Binding this site on a sensor histidine kinase from unclassified Sorangiineae meant covering a chemically mixed surface, where helices displaying aromatic, aliphatic and charged side chains lay beside polar loops. A 93-residue minibinder had to match the greasy parts without leaving the polar groups stranded.

Target sequence: MTEQMATTTETAAGPGRLEAIPLRRALTDLRELLASSLEALADQAARLDIEFRIHTTDEVPPAARIDPEKIAWAIATLAGNALRYTRPGTRLMPGGSIHVYLDYAPGTGEVILSVQDDGPGIPEDKVPWLFQRATGKTHAAGLGLKLIHDVVTAHGGSIDVDSRTEGFEHGTSITLRIPAR

Starting binder: MPEYLDAEYTLRVRGEEYLVFVDADYIDDRYNVTINVFRAEDGSPILFVFLLGYPYFNGYLFTIFIRNEREVRRFFRDLLREVERRLREEFRR

A model of the two together, with the target as the first chain:
């Protein structure tokens, strides 16, 4: 028997719903995970004439102990956000660009995953609210970033945003730092 | 016209519970709508392939040209029904 239940919930500050669910950690090849997670989005970007590049350093270990399904989802969600806000190409002008970086910080033992776009950026007055559920008209991003924050926090990691709305170098960079051990 | 709308739903299909998160962000002249689905038991994300070429889609997950809150929330419920339909069609182990 199937029963549908629908609720609308107003969330107070505290641990998110995904953070409370235990991780299913596995020894994971991050390069392979990144490539497979982004394949469809890279195809979409190509159809829109948006440059899409993946950069990996030699510092990245062969494997990391993470929850591969949740991290794959987080990667795809970040790239999907970037694709949503990056200008598509036209017959007269090329589209924007998206760059995905995979690195490792030996000093902290963390995998570093960044998604950078050259879109319009996030207004400074909305940045403090990126990881909170909407508080009316001050919300700057959808639930995707809050859910990503839950996943990263469950791993003991962190998420940072660097965004610029004006000037030649406008865009957004979202960085995840995920303990690899 | 609200700049942002969201909703959270719980679905139960064949004895399994799923968390469904939808949101709509109004940018320029349209809503960009995102949907995320997770199995509640272990938090596993459920990935759906949404068709490119949907009349309001411009190359992202969803882009809709709806002008009021009532219609956006109706669209959320339509997406929820589509998620339920797809979960029923996929036979999980």

All structures were models, and computation, not experiment, decided whether a change strengthened, weakened or maintained binding. Each candidate was made by swapping residues in the best binder so far, the parent, and was compared with it.

At the start, binder F21 and F38 lay against target L147, with F21 also touching L143 and F38 reaching L18 and W73. Around them, binder E3 paired with target K126, binder E8 with target R17 and R133, and binder D42 with target R24.

Candidate 1 combined D42G and E84L, and it ranked worse. Binder D42, in a loop, had formed a salt bridge with target R24 and a backbone hydrogen bond to K70. Glycine only grazed those residues, and the binder shifted. Helix position 84 had scarcely reached the target before the swap, so the missing carboxylate at 42 was the likelier cause.

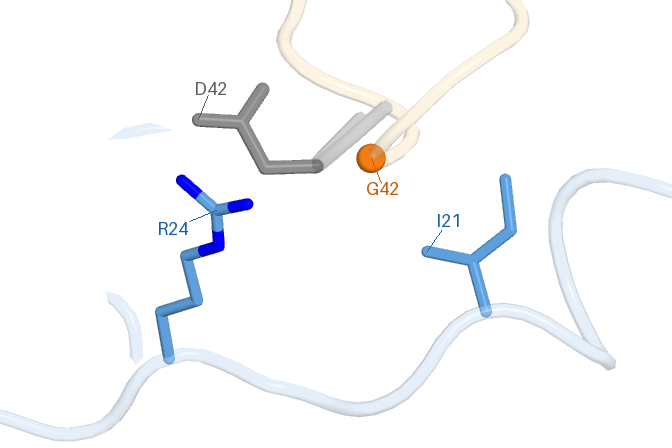
D42G near target I21 and R24, with the old side chain in gray, the new one in orange and target residues in blue. Here and below, any dashes link polar atoms that lie close in one sampled model; the description keeps to bonds found in a majority of the models.

Candidate 2 carried V13K, T34Y, N36W and R88T, and was predicted to be very harmful. No reliable binding arrangement emerged. On the third strand, binder T34 and N36 had hydrogen-bonded to target R84 and W73, respectively, while positions 13 and 88 had lacked stable contacts. Large aromatics may have crowded the strand against the target's helices.

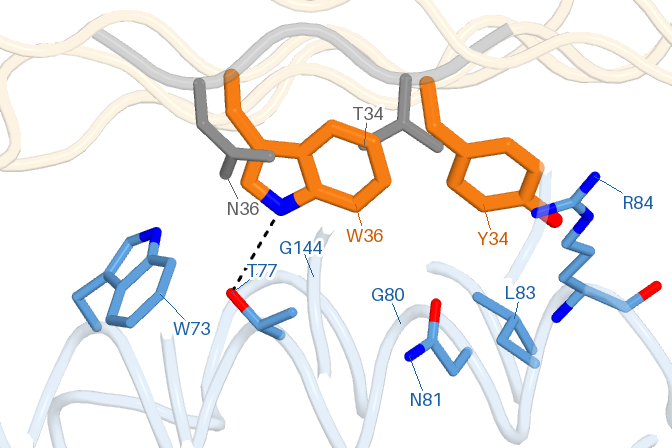
N36W and T34Y among target W73, T77, N81 and R84.

For candidate 3, G43Q with L80E, the predicted effect was strongly negative. Loop position 43 brushed target I21 and K70 both before and after, and helix position 80 lost a faint contact with target A6. The binder moved, giving up salt bridges to target K126 and R17. The local contacts explained little, though the loop may have needed glycine's flexibility.

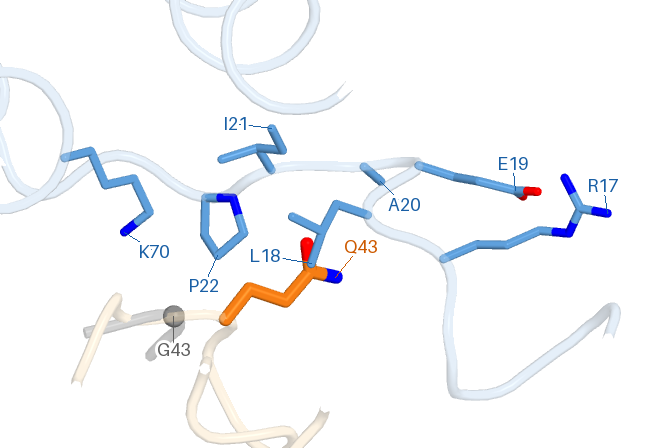
G43Q beside target L18, I21 and K70.

Candidate 4 paired L19W with N36I and ranked far worse. The complex could not be modelled with confidence. Binder L19, on the second strand, had rested against target R17, where tryptophan might have been too bulky. Isoleucine at 36 could not have kept asparagine's hydrogen bond to target W73.

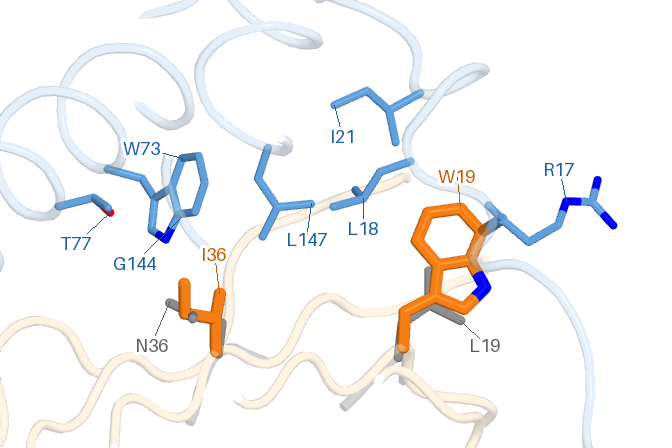
N36I and L19W with target R17, L18, W73 and L147.

Candidate 5 introduced E8T, R12N, N36H and N58P, which together were expected to enhance affinity. Binder H36 kept the hydrogen bond to target W73 and added packing against T77 and L147, as suited a small ring that was both flat and polar. Binder P58 brought a previously unengaged loop position onto target W73, A76 and T77.

On the first strand, binder T8 exchanged its salt bridges for a backbone hydrogen bond with target T11. Binder N12 hydrogen-bonded to target T7, which R12 had not done, and binder T10 paired backbones with target T9. The strand thus ran alongside the target's N-terminal segment in a shifted arrangement that lacked the K126 salt bridge. No single swap could be credited, and all four passed into the new parent.

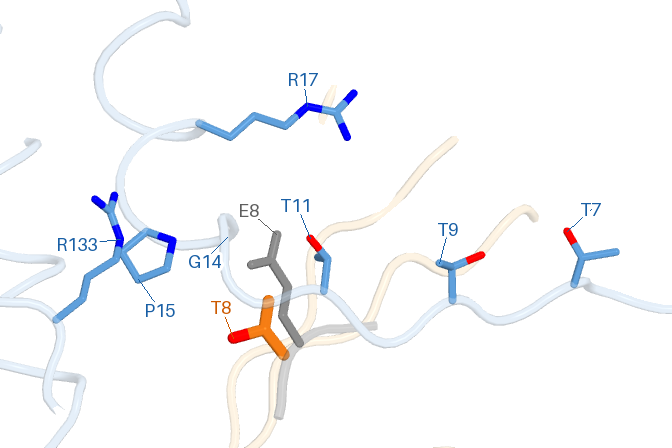
E8T near target T9, T11, R17 and R133.

Candidate 6, T8E with S44K, ranked better. The restored binder E8 regained its salt bridge with target R17, although some backbone pairing along the strand disappeared. In the loop, binder S44 had hydrogen-bonded to target E69, and the longer, positive lysine now lay against that glutamate and formed a salt bridge. Elsewhere, binder Y60 reached target Q44, and binder E84 hydrogen-bonded to the backbone of target A6. Complementary charge plausibly helped at either swapped position or both, and this candidate became the parent.

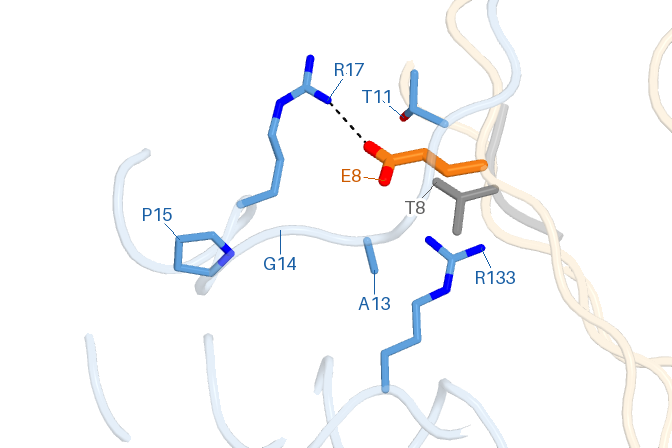
T8E near target T11, R17 and R133.

Candidate 7 made the swaps L11I and K44T, and was expected to reduce affinity sharply. Threonine at 44 hydrogen-bonded to target R24, leaving E69 without its lysine partner. On the first strand, isoleucine touched target T8 where leucine had touched A6. The binder shifted, and its F57 and P58 lost some packing. The broken charge pair was a reasonable suspect, although the branched isoleucine could also have contributed.

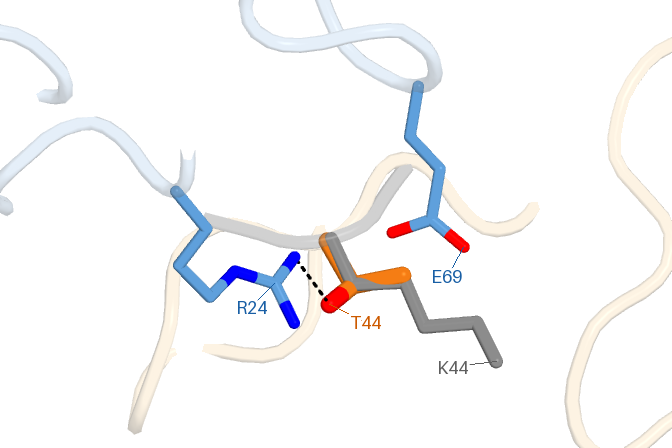
K44T with target R24 and E69.

With E8P, Y9N, R14A and E41Q, candidate 8 ranked far worse. Its placement on the target was uncertain. Proline removed both the charge that had engaged target R17 and a backbone NH useful to a strand, while asparagine replaced the ring that had covered target T8. Binder positions 14 and 41 had been marginal contacts, which pointed toward the first strand as the problem.

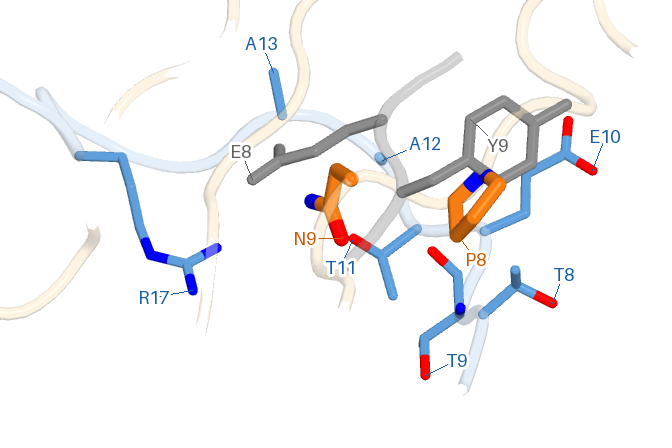
E8P and Y9N, overlaid on the parent's pose, near target T8, E10 and R17.

Candidate 9 reversed two charges, E3R and E84R, and was predicted to be harmful. Binder R3, in the opening loop, sat near the equally positive target K126. Binder R84 lost the packing and backbone hydrogen bond that glutamate had made with target A6, consistent with arginine's inability to accept a bond from a backbone NH. Binder D6 also lost its salt bridge with target R133.

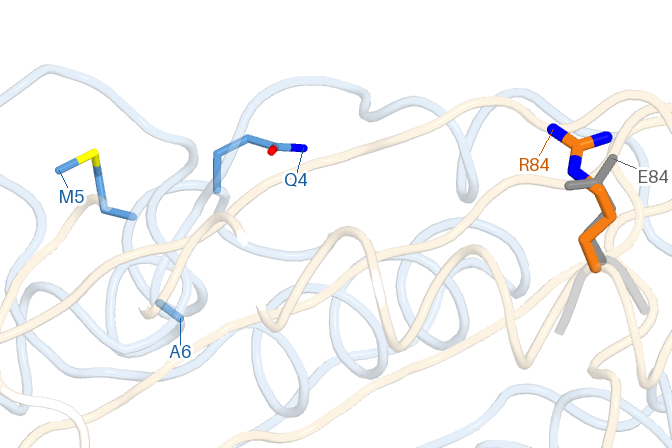
E84R beside target Q4, M5 and A6.

The swaps in candidate 10 were E8F and R93K, and their predicted effect was strongly negative. Phenylalanine lay against target G14 and R17 but could not form the salt bridge, and the binder moved. Terminal position 93 had no lasting contact with either side chain. Nonpolar packing therefore seemed a poor substitute for the acid at position 8.

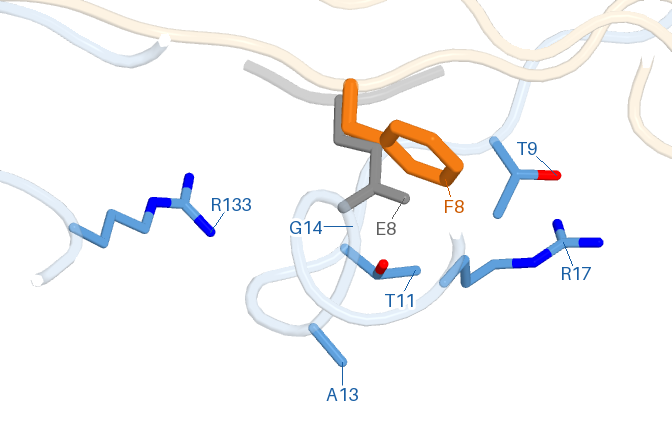
E8F near target G14, R17 and R133.

Candidate 11, bearing L61Y and R88N, ranked worse. Loop position 61 stayed against target R84, with no added interaction from tyrosine. On the helix, binder R88 had reached target Q4, whereas the shorter asparagine only skimmed T2. Binder H36 also lost its hydrogen bond to target W73, and P58 left target T77, suggesting that the disturbance spread beyond the swapped sites.

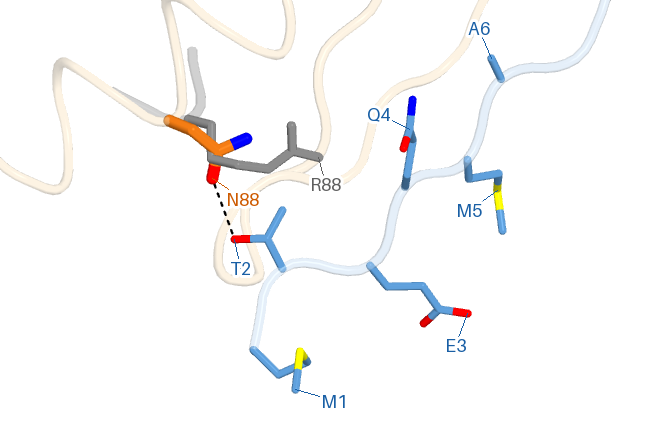
R88N beside target T2 and Q4.

Candidate 12 joined Y9M to G43D and was predicted to be very harmful. Methionine gave up tyrosine's packing on target T8 and hardly reached T7. Aspartate at 43 touched target L18, a poor neighbor for a charge. The binder shifted, and its D6 and E8 lost their salt bridges. Both substitutions of G43 had now fared badly, in keeping with a need for glycine, but each had come with another swap.

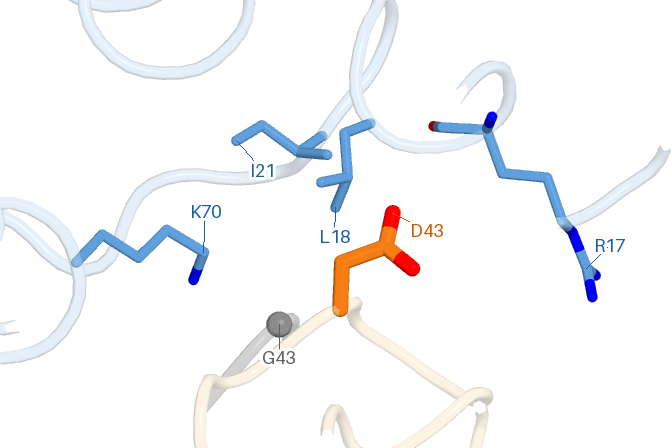
G43D near target L18, I21 and K70.

Candidate 13 contained V22L, K44D, P45R and R93I, and it ranked far worse. No dependable complex was obtained. Aspartate put a negative charge where lysine had paired with target E69. Arginine replaced a proline that had nestled against target E69, K70 and W73, perhaps loosening the loop and repelling K70. Binder positions 22 and 93 had made little or no contact.

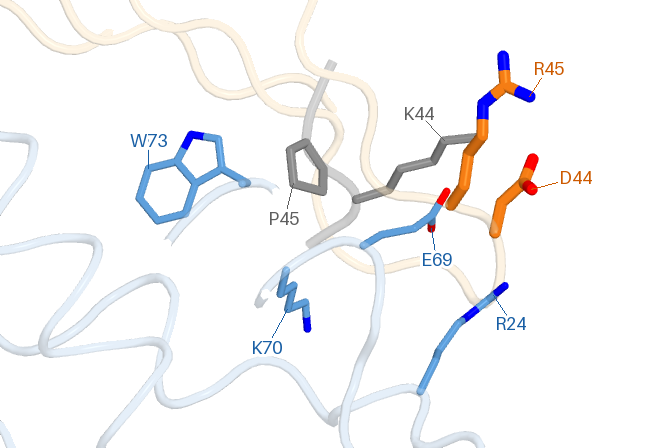
P45R and K44D, overlaid on the parent's pose, with target R24, E69, K70 and W73.

Y9F, T10S, I27M and Y60F made up candidate 14, which was expected to reduce affinity greatly. Binder Y60 had hydrogen-bonded to target Q44 and packed against Q44 and L83, but phenylalanine, lacking the hydroxyl, held no stable contact. Binder F9 still covered target T8, S10 paired backbones with target T9, and M27 rested on target Y85. Those contacts did not offset a shift that also broke the binder's E8 salt bridge. The hydroxyl at 60 may have anchored its loop.

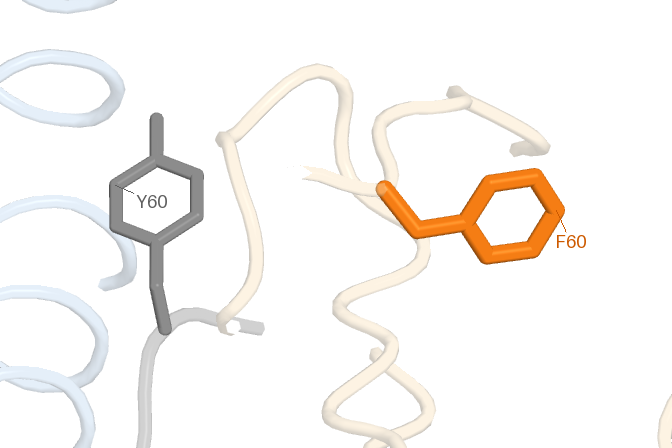
Y60F, with the parent binder overlaid on the new pose and no target residue close enough to be drawn.

For candidate 15, L19F plus E84S, the predicted effect was strongly negative. Phenylalanine still lay on target R17, while serine was apparently too short to keep glutamate's hold on target A6. Binder P58 came away from target W73 and T77. Either the lost backbone bond or the extra bulk at 19 could have been responsible.

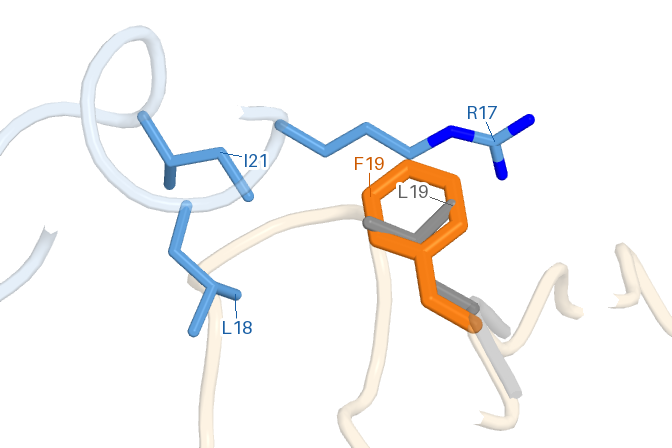
L19F against target R17, L18 and I21.

Candidate 16 combined E8K and R88P and ranked far worse. Lysine abolished the salt bridge with target R17 and placed a positive charge near target R133, which also lost its pairing with binder D6. Proline gave up the contact with target Q4 and may have distorted the binder's helix. The binder shifted, and its F57 left target A40 and L41.

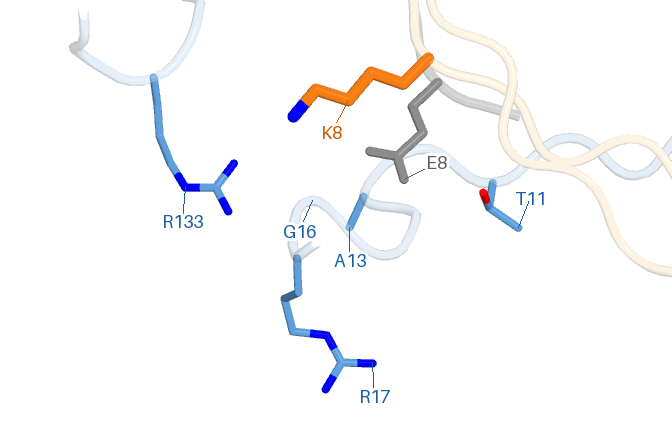
E8K near target R17 and R133.

Candidate 17, N12R with R93F, was predicted to be very harmful. Position 12 only brushed the target's N-terminal segment with either side chain, and position 93 remained unengaged. Binder A7 and F57 lost their packing, but the contacts at the swapped sites did not explain so large a decline.

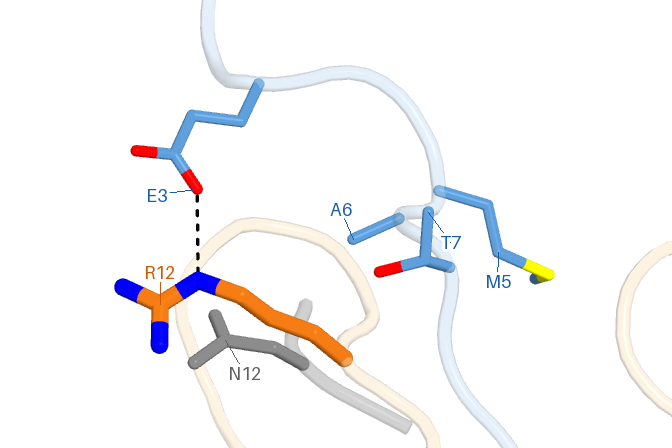
N12R near target E3, M5, A6 and T7.

The best design was candidate 6, which ranked far better than the start and had a confidently modelled interface. Because position 8 had returned to glutamate, its net swaps were R12N, N36H, S44K and N58P.

Final binder: MPEYLDAEYTLNVRGEEYLVFVDADYIDDRYNVTIHVFRAEDGKPILFVFLLGYPYFPGYLFTIFIRNEREVRRFFRDLLREVERRLREEFRR

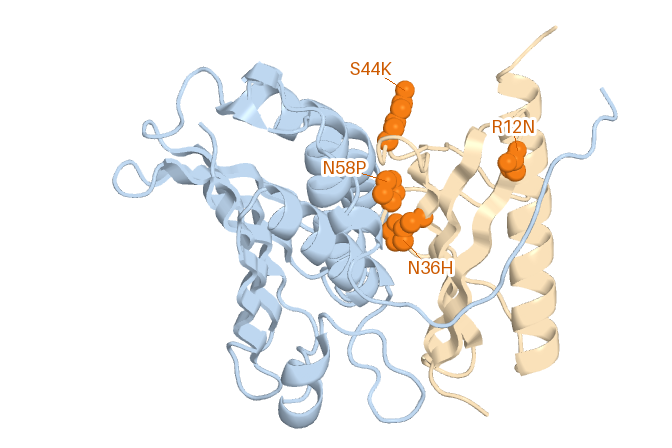
The whole final complex, with the target in pale blue, the binder in pale orange and side chains that differ from the start as orange spheres.

The predictions favored a nonpolar center, with binder F21, F38, P45 and P58 covering target L143, L147, W73 and T77, and binder F57 resting on target A40 and L41. Position 36 did best with a compact hydrogen-bonding side chain, histidine, facing target W73. Tyrosine at binder position 60 supplied both packing and a hydrogen bond to target Q44.

Around that center, they favored matched charges: acids at binder positions 6, 8 and 42 for target R133, R17 and R24, and lysine at 44 for target E69. Threonine at 8 had been tolerated in one improved combination. The target's N-terminal segment was held by binder Y9, L11, E84 and R88, with the glutamate bonding to its backbone.

The changes to avoid were like charges facing each other, lost hydrogen-bonding groups at binder positions 36, 60 and 84, aromatics at 19, proline within the first strand or the helix, and replacement of G43 or N12. Since every candidate carried several swaps, these position-by-position preferences remained inferences from computed results.